# Interface edits in an antibody Fv against a bacterial BON domain-containing protein

The target is a bacterial BON domain-containing protein.

Target sequence: MVDDWTINVRVETELVKNWVDTKQIDFSTISGVVYIKGKLDFQLDVFVNPNEQDYFERKAMVEVEKLKRVERNIKKIPGVRAVKFELENWFKMGARWVKLKTQVIPGNK

Starting Fv, with VH and VL each numbered sequentially: VH: QVQLVQSGAEVKKPGASVKVSCKASGYNFRYYATNWMRQAPGQGLEWMGWIYPFDGSITYADKFQGRVTFTLDTSISTAYMELSRLRSDDTAVYYCARESAYRSELAIAYWGQGTLVTVSS VL: DVVMTQSPLSLPVTLGQPASISCRSSQSNPYTNYYSLLHWYLQKPGQSPQLLIYLESERASGVPDRFSGSGSGTDFTLKISRVEAEDVGVYYCMQIGHTHITFGQGTKLEIK

The predicted pose of the binder on its target:
């Protein structure tokens, strides 16, 4: 059974492998439950050309595929009991990930 | 421009099945979920579920789980809803609808014209 | 499951007067930093529903500014500052849940 610190290191590795920009996210593990909070964005400049047709749809597709991979692989880490996303810019409805507009809040503009 | 065109009205007997089609145009069908709703005569809107062509994921509302099936034919940008073991209280107008944007607020902005399904003995 | 409760269910209004429709959700959104995923629809007689207000307060394209939405937590309100004849129809609130979408029962607005 791996401890929470080892799980957290493996979570960070998985985020980096999938090109997650970790500057605006906070992740932690408590008793085998992984919490991922904040804004989850991907460094996708090399994967999606902004001048191509359907850029926004294609970017969303790549982001969802990578987010699904991150979720799946973190769940496979030995000792992980659950993964809880509390993201400002993503909502999960059933099995579908949806990226949301970030709400403007006072003092955090 | 975004358009959803549904198949025509149907009359069915109890115990039969019905399959309603929803042909999409004016957008890339793969990137947007198709929602299904129904509305019995004189009654409110009821969500039946959605299907997402991008990854094939489906959610059925609990009330319809086990009786409804959503399918796609992506080659003709068409979604289908099949409801089996029909009862008289399944008489309703059935709607397909597309969500509003790719980074969705999940608002349902584009509705088909509706398909009346009448179930009578 | 989320239950959406609208009030009133029948709303006769005199032309030019204000109208107000309430929608209450049985559950608050557990993702505290998100917009309320609460939308309003108008279904005019004989028509498909049309999006009126999204994200609780944002008017859809082409919707006159006499329509406004507000709310917080579990309580949401649609207001019409001055009712016009073209506003007749059934108003629905709709909330996006974790797995399901839920409509309110509808509020039938009529000119008396």
């Amino acid at each position: 059974m791996v401890d929470d610190w080892t799980i957290n290191v493996r979570v960070e590795t998985e985020l980096v492998k999938n090109w997650v920009d970790t500057k605006q996210i906070d992740f932690s593990t408590i008793s085998g439950v992984v919490y991922i909070k904040g804004k989850l964005d991907f460094q996708l400049d090399v994967f999606v050309n902004p001048n191509e047709q359907d850029y926004f749809e294609r970017k969303a597709m790549v982001e969802v595929e990578k987010l699904k991979r991150v979720e799946r692989n973190i769940k496979k880490i030995p000792g992980v009991r659950a993964v809880k996303f509390e993201l400002e810019n993503w909502f999960k409805m059933g099995a579908r990930w949806v990226k949301l507009k970030t709400q403007v809040i006072p003092g955090n503009k | 421009q975004v358009q959803l065109v549904q198949s025509g009205a149907e009359v069915k007997k109890p115990g039969a099945s019905v399959k309603v089609s929803c042909k999409a145009s004016g957008y890339n069908f793969r990137y947007y979920a198709t929602n299904w709703m129904r509305q019995a005569p004189g009654q409110g809107l009821e969500w039946m579920g959605w299907i997402y062509p991008f990854d094939g994921s489906i959610t059925y509302a609990d009330k319809f789980q086990g009786r409804v099936t959503f399918t796609l034919d992506t080659s003709i940008s068409t979604a289908y809803m099949e409801l089996s073991r029909l009862r008289s209280d399944d008489t309703a107008v059935y709607y397909c609808a597309r969500e509003s944007a790719y980074r969705s607020e999940l608002a349902i902005a584009y509705w088909g014209q509706g398909t009346l399904v009448t179930v009578s003995s | 499951d989320v239950v959406m409760t609208q009030s009133p269910l029948s709303l006769p209004v005199t032309l030019g007067q204000p109208a107000s429709i309430s929608c209450r959700s049985s559950q608050s959104n557990p993702y505290t930093n998100y917009y309320s995923l609460l939308h309003w629809y108008l279904q005019k007689p004989g028509q498909s529903p049309q999006l009126l207000i999204y994200l609780e307060s944002e008017r859809a394209s082409g919707v006159p500014d006499r329509f406004s939405g507000s709310g917080s937590g579990t309580d949401f309100t649609l207001k019409i500052s001055r009712v016009e004849a073209e506003d007749v129809g059934v108003y629905y609130c709709m909330q996006i849940g974790h797995t399901h979408i839920t409509f309110g029962q509808g509020t039938k607005l009529e000119i008396k």

Every structure and binding outcome described here comes from computation rather than from experiment.

## 1. VH Ala33 to Pro and VH Phe54 to Tyr

Changing VH Ala33 to Pro and VH Phe54 to Tyr is predicted to improve binding over the starting design. In CDR-H1, Pro33 rests against target Arg96, which alanine only grazes. In CDR-H2, Tyr54 keeps the contact with target Met61 but trades packing against target Val64 and Glu65 for a hydrogen bond to Glu65.

Elsewhere, VL Leu37 reaches target Leu100, and VL His98 meets target Phe91 and hydrogen-bonds to the target Lys92 backbone, while VH Tyr102 leaves target Phe56. Either the proline ring or the added hydroxyl could account for the gain, so neither can be credited alone. This variant becomes the parent, the design on which further edits are made.

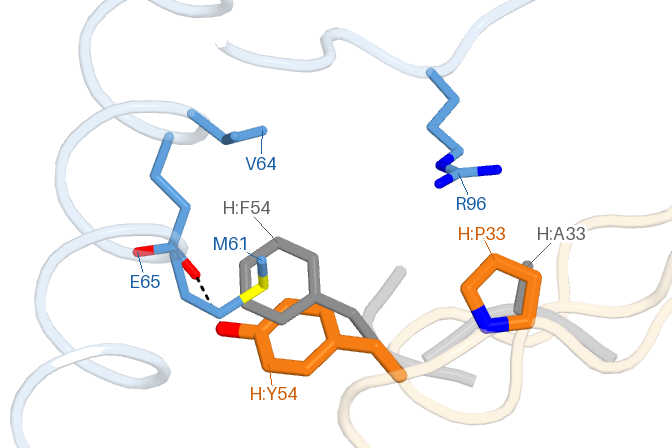
VH Ala33 to Pro and VH Phe54 to Tyr, with old side chains in gray, new ones in orange, and target Met61, Val64, Glu65 and Arg96 in blue. These views use one predicted model apiece and draw its polar contacts as dashes; the text counts only contacts that most of the models share.

## 2. VL Asn33 to Leu

The edit VL Asn33 to Leu is predicted to be neutral. This CDR-L1 asparagine only brushes target Ile105, and leucine finds no stable partner, while VL Leu37 loses its contact with target Leu100. Added hydrophobic surface presumably offers little unless the target buries it. The parent is retained.

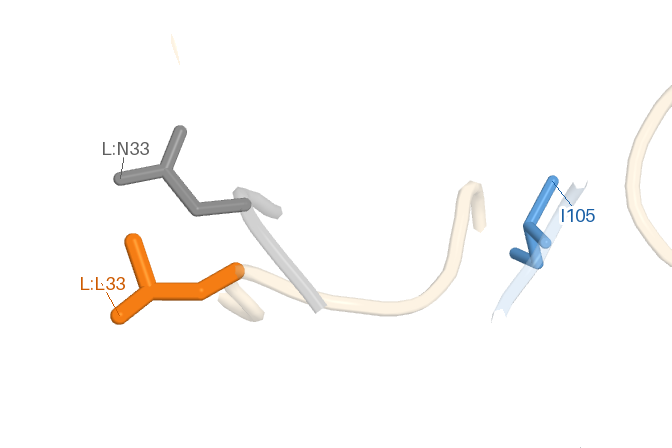
VL Asn33 to Leu, shown with target Ile105.

## 3. VH Asn28 to Ser and VL Gly97 to Glu

Predicted affinity holds steady when VH Asn28 to Ser is combined with VL Gly97 to Glu. Ser28 turns a faint contact with target Asp54 into a hydrogen bond, and VH Tyr102 regains target Phe56. Glu97, like glycine, only skims target Phe91 and Met93. The added contacts bring no evident net benefit, and neither edit is kept.

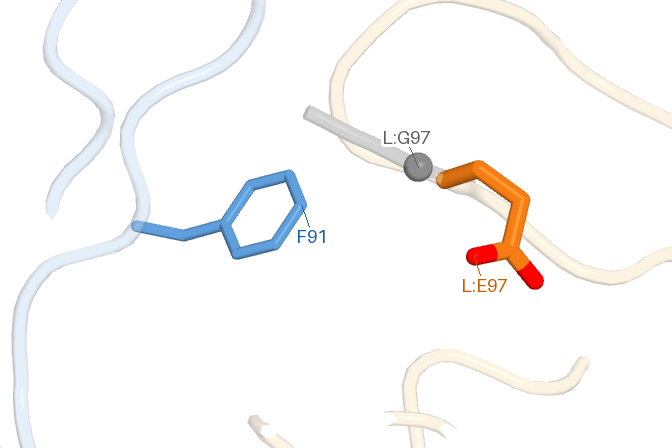
VL Gly97 to Glu, shown with target Phe91.

## 4. VH Arg103 to Pro

The variant carrying VH Arg103 to Pro is predicted to bind better. Arginine at this CDR-H3 position has no lasting contact, whereas proline lies against target Lys101. Its neighbors also engage: VH Tyr102 hydrogen-bonds to target Arg96, and the VH Ser104 backbone pairs with the backbones of target Lys99 and Lys101.

Proline restricts backbone rotation and may hold the loop in a shape that suits this stretch of the target. Removing a positive charge near the target lysines may also help. This variant becomes the parent.

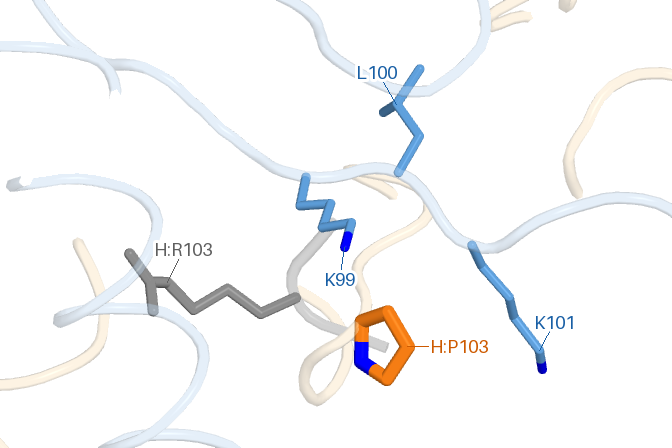
VH Arg103 to Pro beside target Lys99, Leu100 and Lys101, with the old binder superimposed on the new pose.

## 5. VL Asn33 to Leu

Repeated on the new parent, VL Asn33 to Leu is predicted to be harmless but no help. Here asparagine has no persistent contact, and leucine sits against target Glu88. A charged glutamate probably offers little reward for a hydrophobic side chain. The edit is not carried forward.

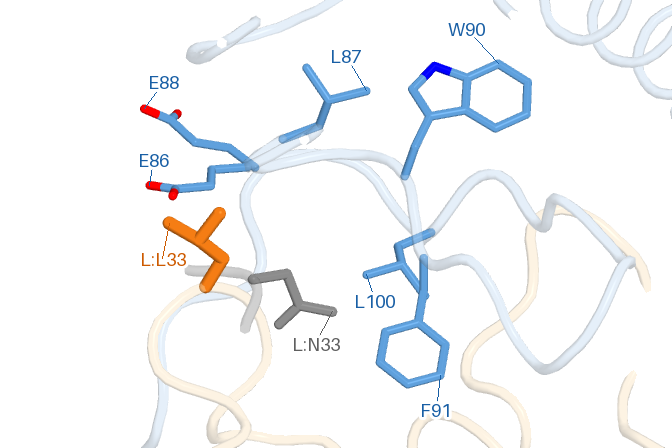
VL Asn33 to Leu, shown with target Glu86, Leu87, Glu88, Trp90, Phe91 and Leu100.

## 6. VH Tyr54 to Lys and VL His98 to Leu

With VH Tyr54 to Lys and VL His98 to Leu, predicted affinity falls sharply. Lys54 still touches target Met61, by now the tyrosine's only partner, but replaces a ring with a flexible, charged chain. In CDR-L3, Leu98 keeps the packing against target Phe91 and the backbone pairing with target Gly94, but loses the hydrogen bond to the target Lys92 backbone.

VL Ile96 gains target Met93 as VH Trp47 loses it, VH Tyr52 leaves target Arg96, and VH Tyr102 leaves target Glu57. This loosening of aromatic packing may explain the fall, though the variant does not separate the two edits. Both are discarded.

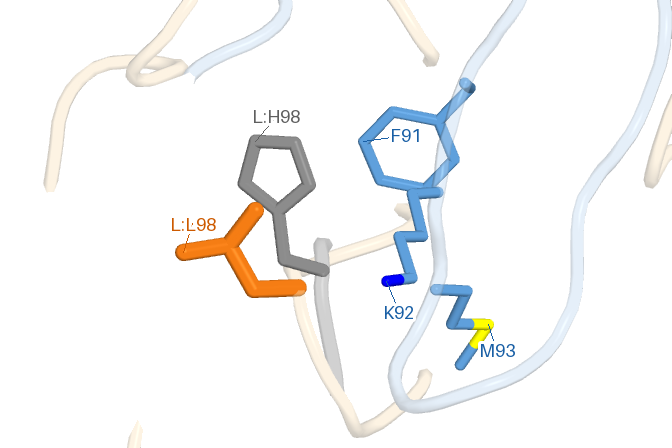
VL His98 to Leu, shown with target Phe91, Lys92 and Met93.

## 7. VH Ser104 to Tyr

Changing VH Ser104 to Tyr is predicted to be deleterious. The backbone hydrogen bonds to target Lys99 and Lys101 disappear, and tyrosine forms no stable contact in return. VH Tyr102 also loses its packing against target Glu57 and Met61 and its hydrogen bond to target Arg96. The bulky ring probably keeps CDR-H3 from lying close to the target. The parent keeps serine.

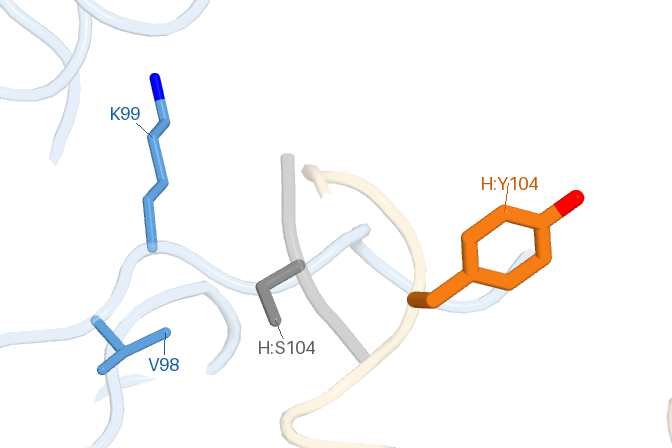
VH Ser104 to Tyr, shown with target Val98 and Lys99.

## 8. VH Glu105 to Thr

With VH Glu105 to Thr, predicted affinity rises. Despite its complementary charge, glutamate makes only glancing contact with target Lys101, whereas threonine settles against it. The VH Ser104 backbone loses its hydrogen bond to target Lys99 but stays paired with Lys101. A compact, branched side chain may fit along the lysine better than a long, solvated acid does. This variant becomes the parent.

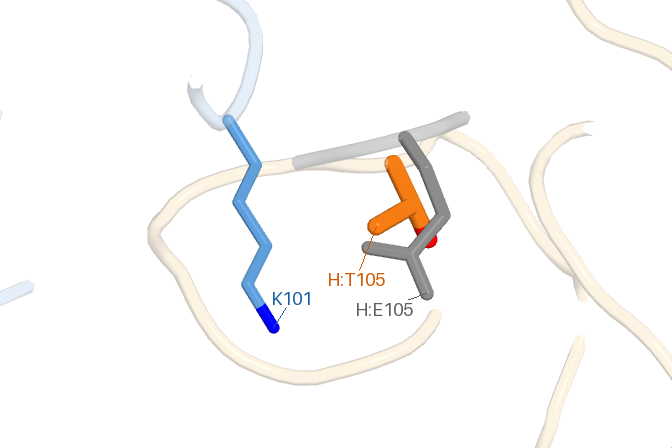
VH Glu105 to Thr, shown with target Lys101.

## 9. VH Pro103 to Val

The VH Pro103 to Val variant is predicted to bind far worse. Firm packing against target Lys101 gives way to marginal contact with target Lys99, Leu100 and Lys101. VH Tyr102 loses its hydrogen bond to target Arg96, and VL Tyr35 separates from target Gln103. Valine is uncharged and close to proline in size, which suggests that proline contributes through its ring and backbone constraint, beyond simply removing the original charge. Proline stays.

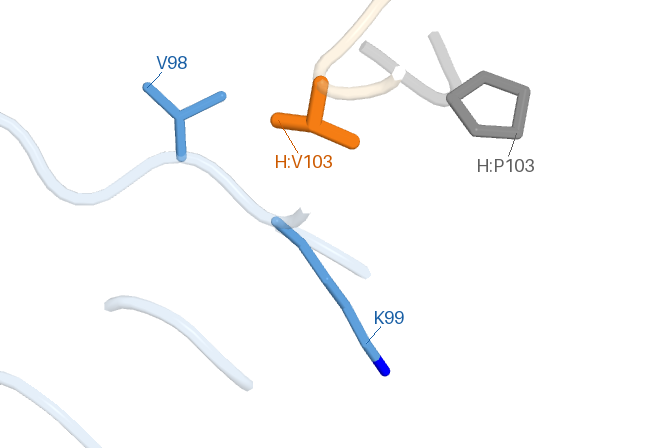
VH Pro103 to Val beside target Val98 and Lys99, with the old binder superimposed on the new pose.

## 10. VH Ser104 to Asp and VL Ile96 to Pro

Together, VH Ser104 to Asp and VL Ile96 to Pro are predicted to be very harmful. Asp104 forms a salt bridge with target Arg96, and its backbone pairing shifts from target Lys101 to Lys99. Pro96 largely gives up the isoleucine's contact with target Phe91. VH Tyr52 moves from target Arg96 to Met61, and VH Tyr102 lifts off target Glu57 and Met61.

A displaced CDR-H3, poorer cover of target Phe91, or both could be responsible. The new salt bridge does not compensate, and the parent is retained.

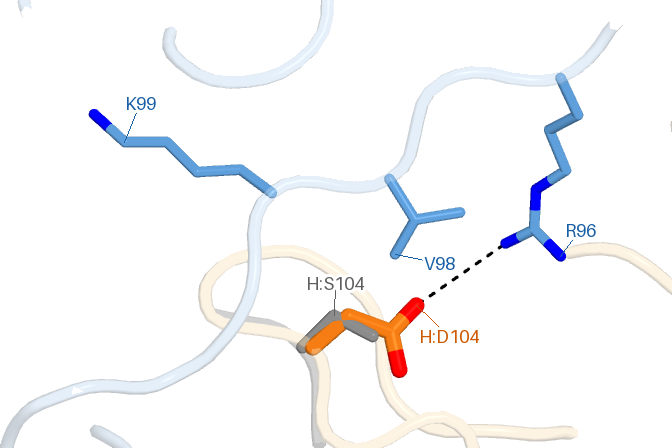
VH Ser104 to Asp, shown with target Arg96, Val98 and Lys99.

## 11. VH Pro33 to Leu

The edit VH Pro33 to Leu lowers predicted affinity. Leucine still contacts target Arg96, and VH Ser104 recovers its backbone bond to target Lys99. However, VH Trp47 loses target Met93 and VL Tyr34 loses target Ile105. The larger side chain may shift how the Fv sits, at a cost to packing elsewhere. The edit is dropped.

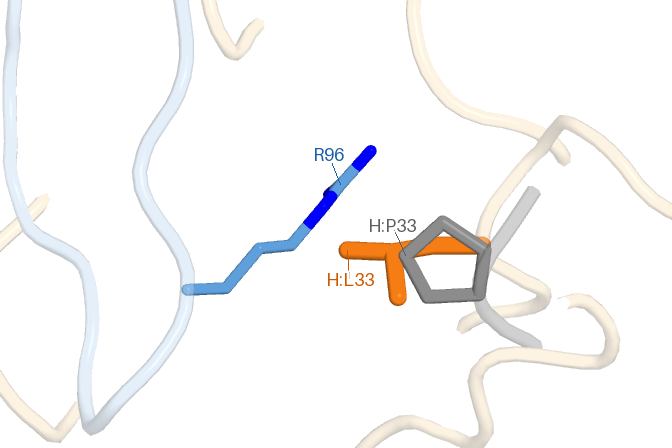
VH Pro33 to Leu, shown with target Arg96.

## 12. VL His98 to Tyr

Changing VL His98 to Tyr is predicted to be neutral. Tyrosine preserves the packing against target Phe91 and the backbone pairing with target Gly94, but not the hydrogen bond to the target Lys92 backbone. That bond therefore appears dispensable, and its loss alone is unlikely to explain variant 6. The parent keeps histidine.

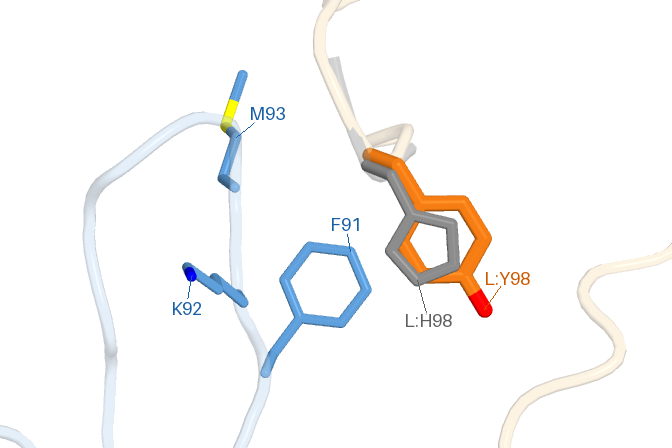
VL His98 to Tyr, shown with target Phe91, Lys92 and Met93.

## 13. VL Tyr35 to Thr

VL Tyr35 to Thr leaves predicted affinity about the same. This CDR-L1 tyrosine hydrogen-bonds to the target Lys101 backbone and leans on target Gln103, while threonine contacts target Leu100 instead. The new packing may offset the loss, or the original contacts may contribute little. The parent is unchanged.

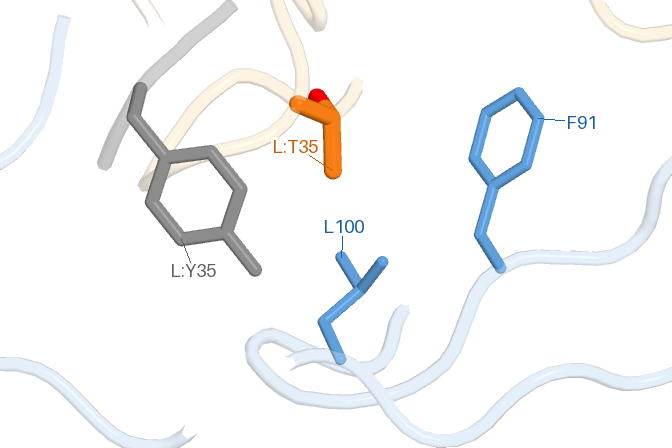
VL Tyr35 to Thr beside target Phe91 and Leu100, with the old binder superimposed on the new pose.

## 14. VL Tyr34 to Phe

The VL Tyr34 to Phe variant is predicted to bind about as well as the parent. Without the hydroxyl, the ring contacts target Glu88 in place of target Ile105. Neither the hydroxyl nor the particular partner seems important, and the edit is not adopted.

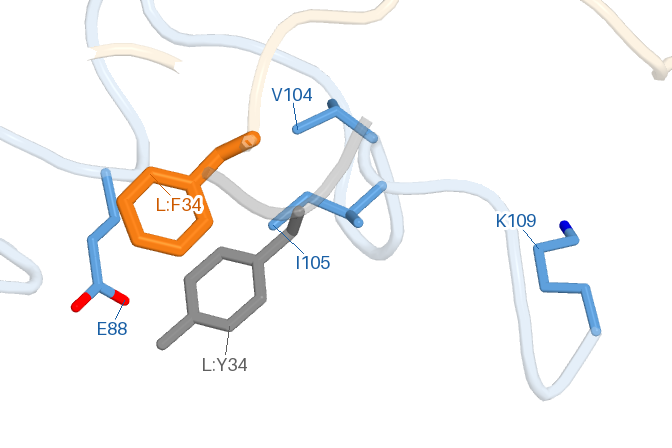
VL Tyr34 to Phe, shown with target Glu88, Val104, Ile105 and Lys109.

## 15. VL Tyr35 to Phe

The edit VL Tyr35 to Phe is predicted to be harmless, with no gain. Phenylalanine gives up the hydrogen bond to target Lys101 and the contact with target Gln103 and, like threonine, lies against target Leu100. The hydroxyl appears unnecessary here too. The parent stands.

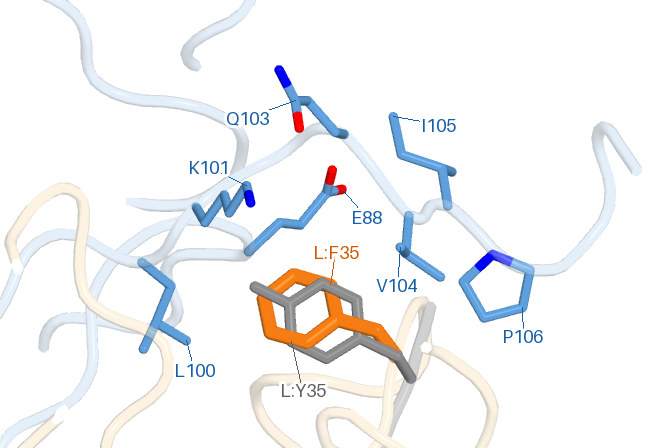
VL Tyr35 to Phe, shown with target residues including Leu100, Lys101 and Gln103.

## 16. VL Tyr35 to Ser

With VL Tyr35 to Ser, predicted affinity is essentially unchanged. Serine loses the bond to target Lys101, only grazes target Gln103 and gains nothing at target Leu100. Because no replacement contact is needed, the simplest reading of all three substitutions is that this position contributes little. The edit is not kept.

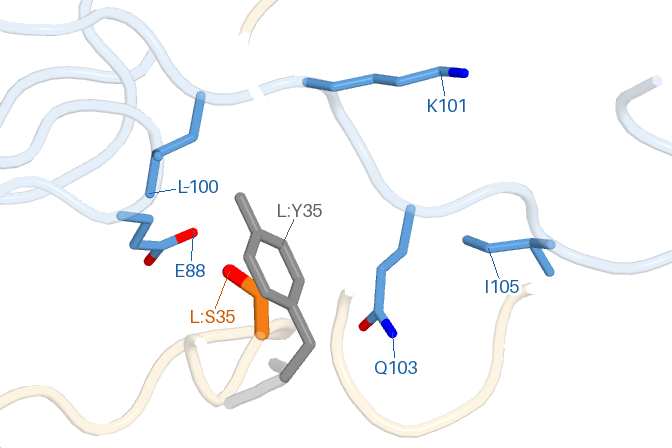
VL Tyr35 to Ser, shown with target Glu88, Leu100, Lys101, Gln103 and Ile105.

## Final design and what the target favors

The best design is variant 8, which carries VH Ala33 to Pro, Phe54 to Tyr, Arg103 to Pro and Glu105 to Thr, with VL unchanged. It is predicted to bind far better than the starting Fv, and its interface is modelled with confidence.

Final sequence: VH: QVQLVQSGAEVKKPGASVKVSCKASGYNFRYYPTNWMRQAPGQGLEWMGWIYPYDGSITYADKFQGRVTFTLDTSISTAYMELSRLRSDDTAVYYCARESAYPSTLAIAYWGQGTLVTVSS VL: DVVMTQSPLSLPVTLGQPASISCRSSQSNPYTNYYSLLHWYLQKPGQSPQLLIYLESERASGVPDRFSGSGSGTDFTLKISRVEAEDVGVYYCMQIGHTHITFGQGTKLEIK

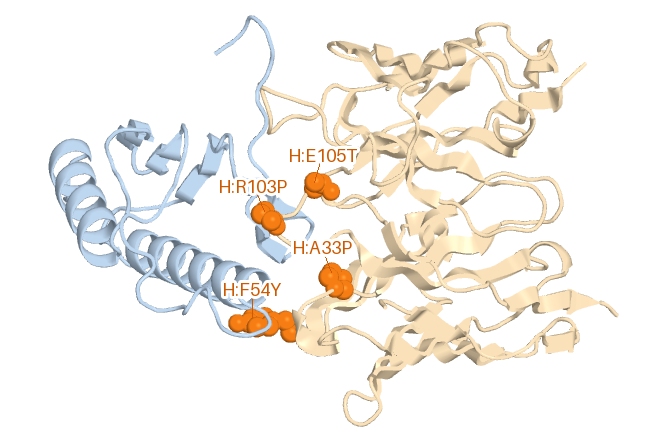
The final complex, with the target in pale blue, the binder in pale orange and side chains that differ from the start as orange spheres.

The predictions most clearly favor a CDR-H3 that lies close along target Lys101, with a rigid proline at VH 103, a small serine at VH 104 for backbone pairing, and a compact threonine at VH 105. Around target Arg96 they prefer proline to leucine at VH 33, alongside the rings of VH Trp50, Tyr52 and Tyr102 and a salt bridge from VH Glu99.

Aromatic side chains at VH 31, 32, 54 and 102 cover the target helix around Glu57 and Met61. Hydrophobic VH Leu106, VL Leu37 and VL Ile96 surround target Phe91, and VH Trp47 and Trp50 cover target Met93. Most of these positions are never edited, so their importance is inferred from contacts. VL 98 pairs with the target Gly94 backbone and accepts histidine or tyrosine, while VL 33 to 35 tolerate the tested edits without benefit.

The predictions disfavor valine or arginine at VH 103 and a bulky ring at VH 104. They also argue against combining VH Lys54 with VL Leu98, or VH Asp104 with VL Pro96, even though the latter pair adds a salt bridge.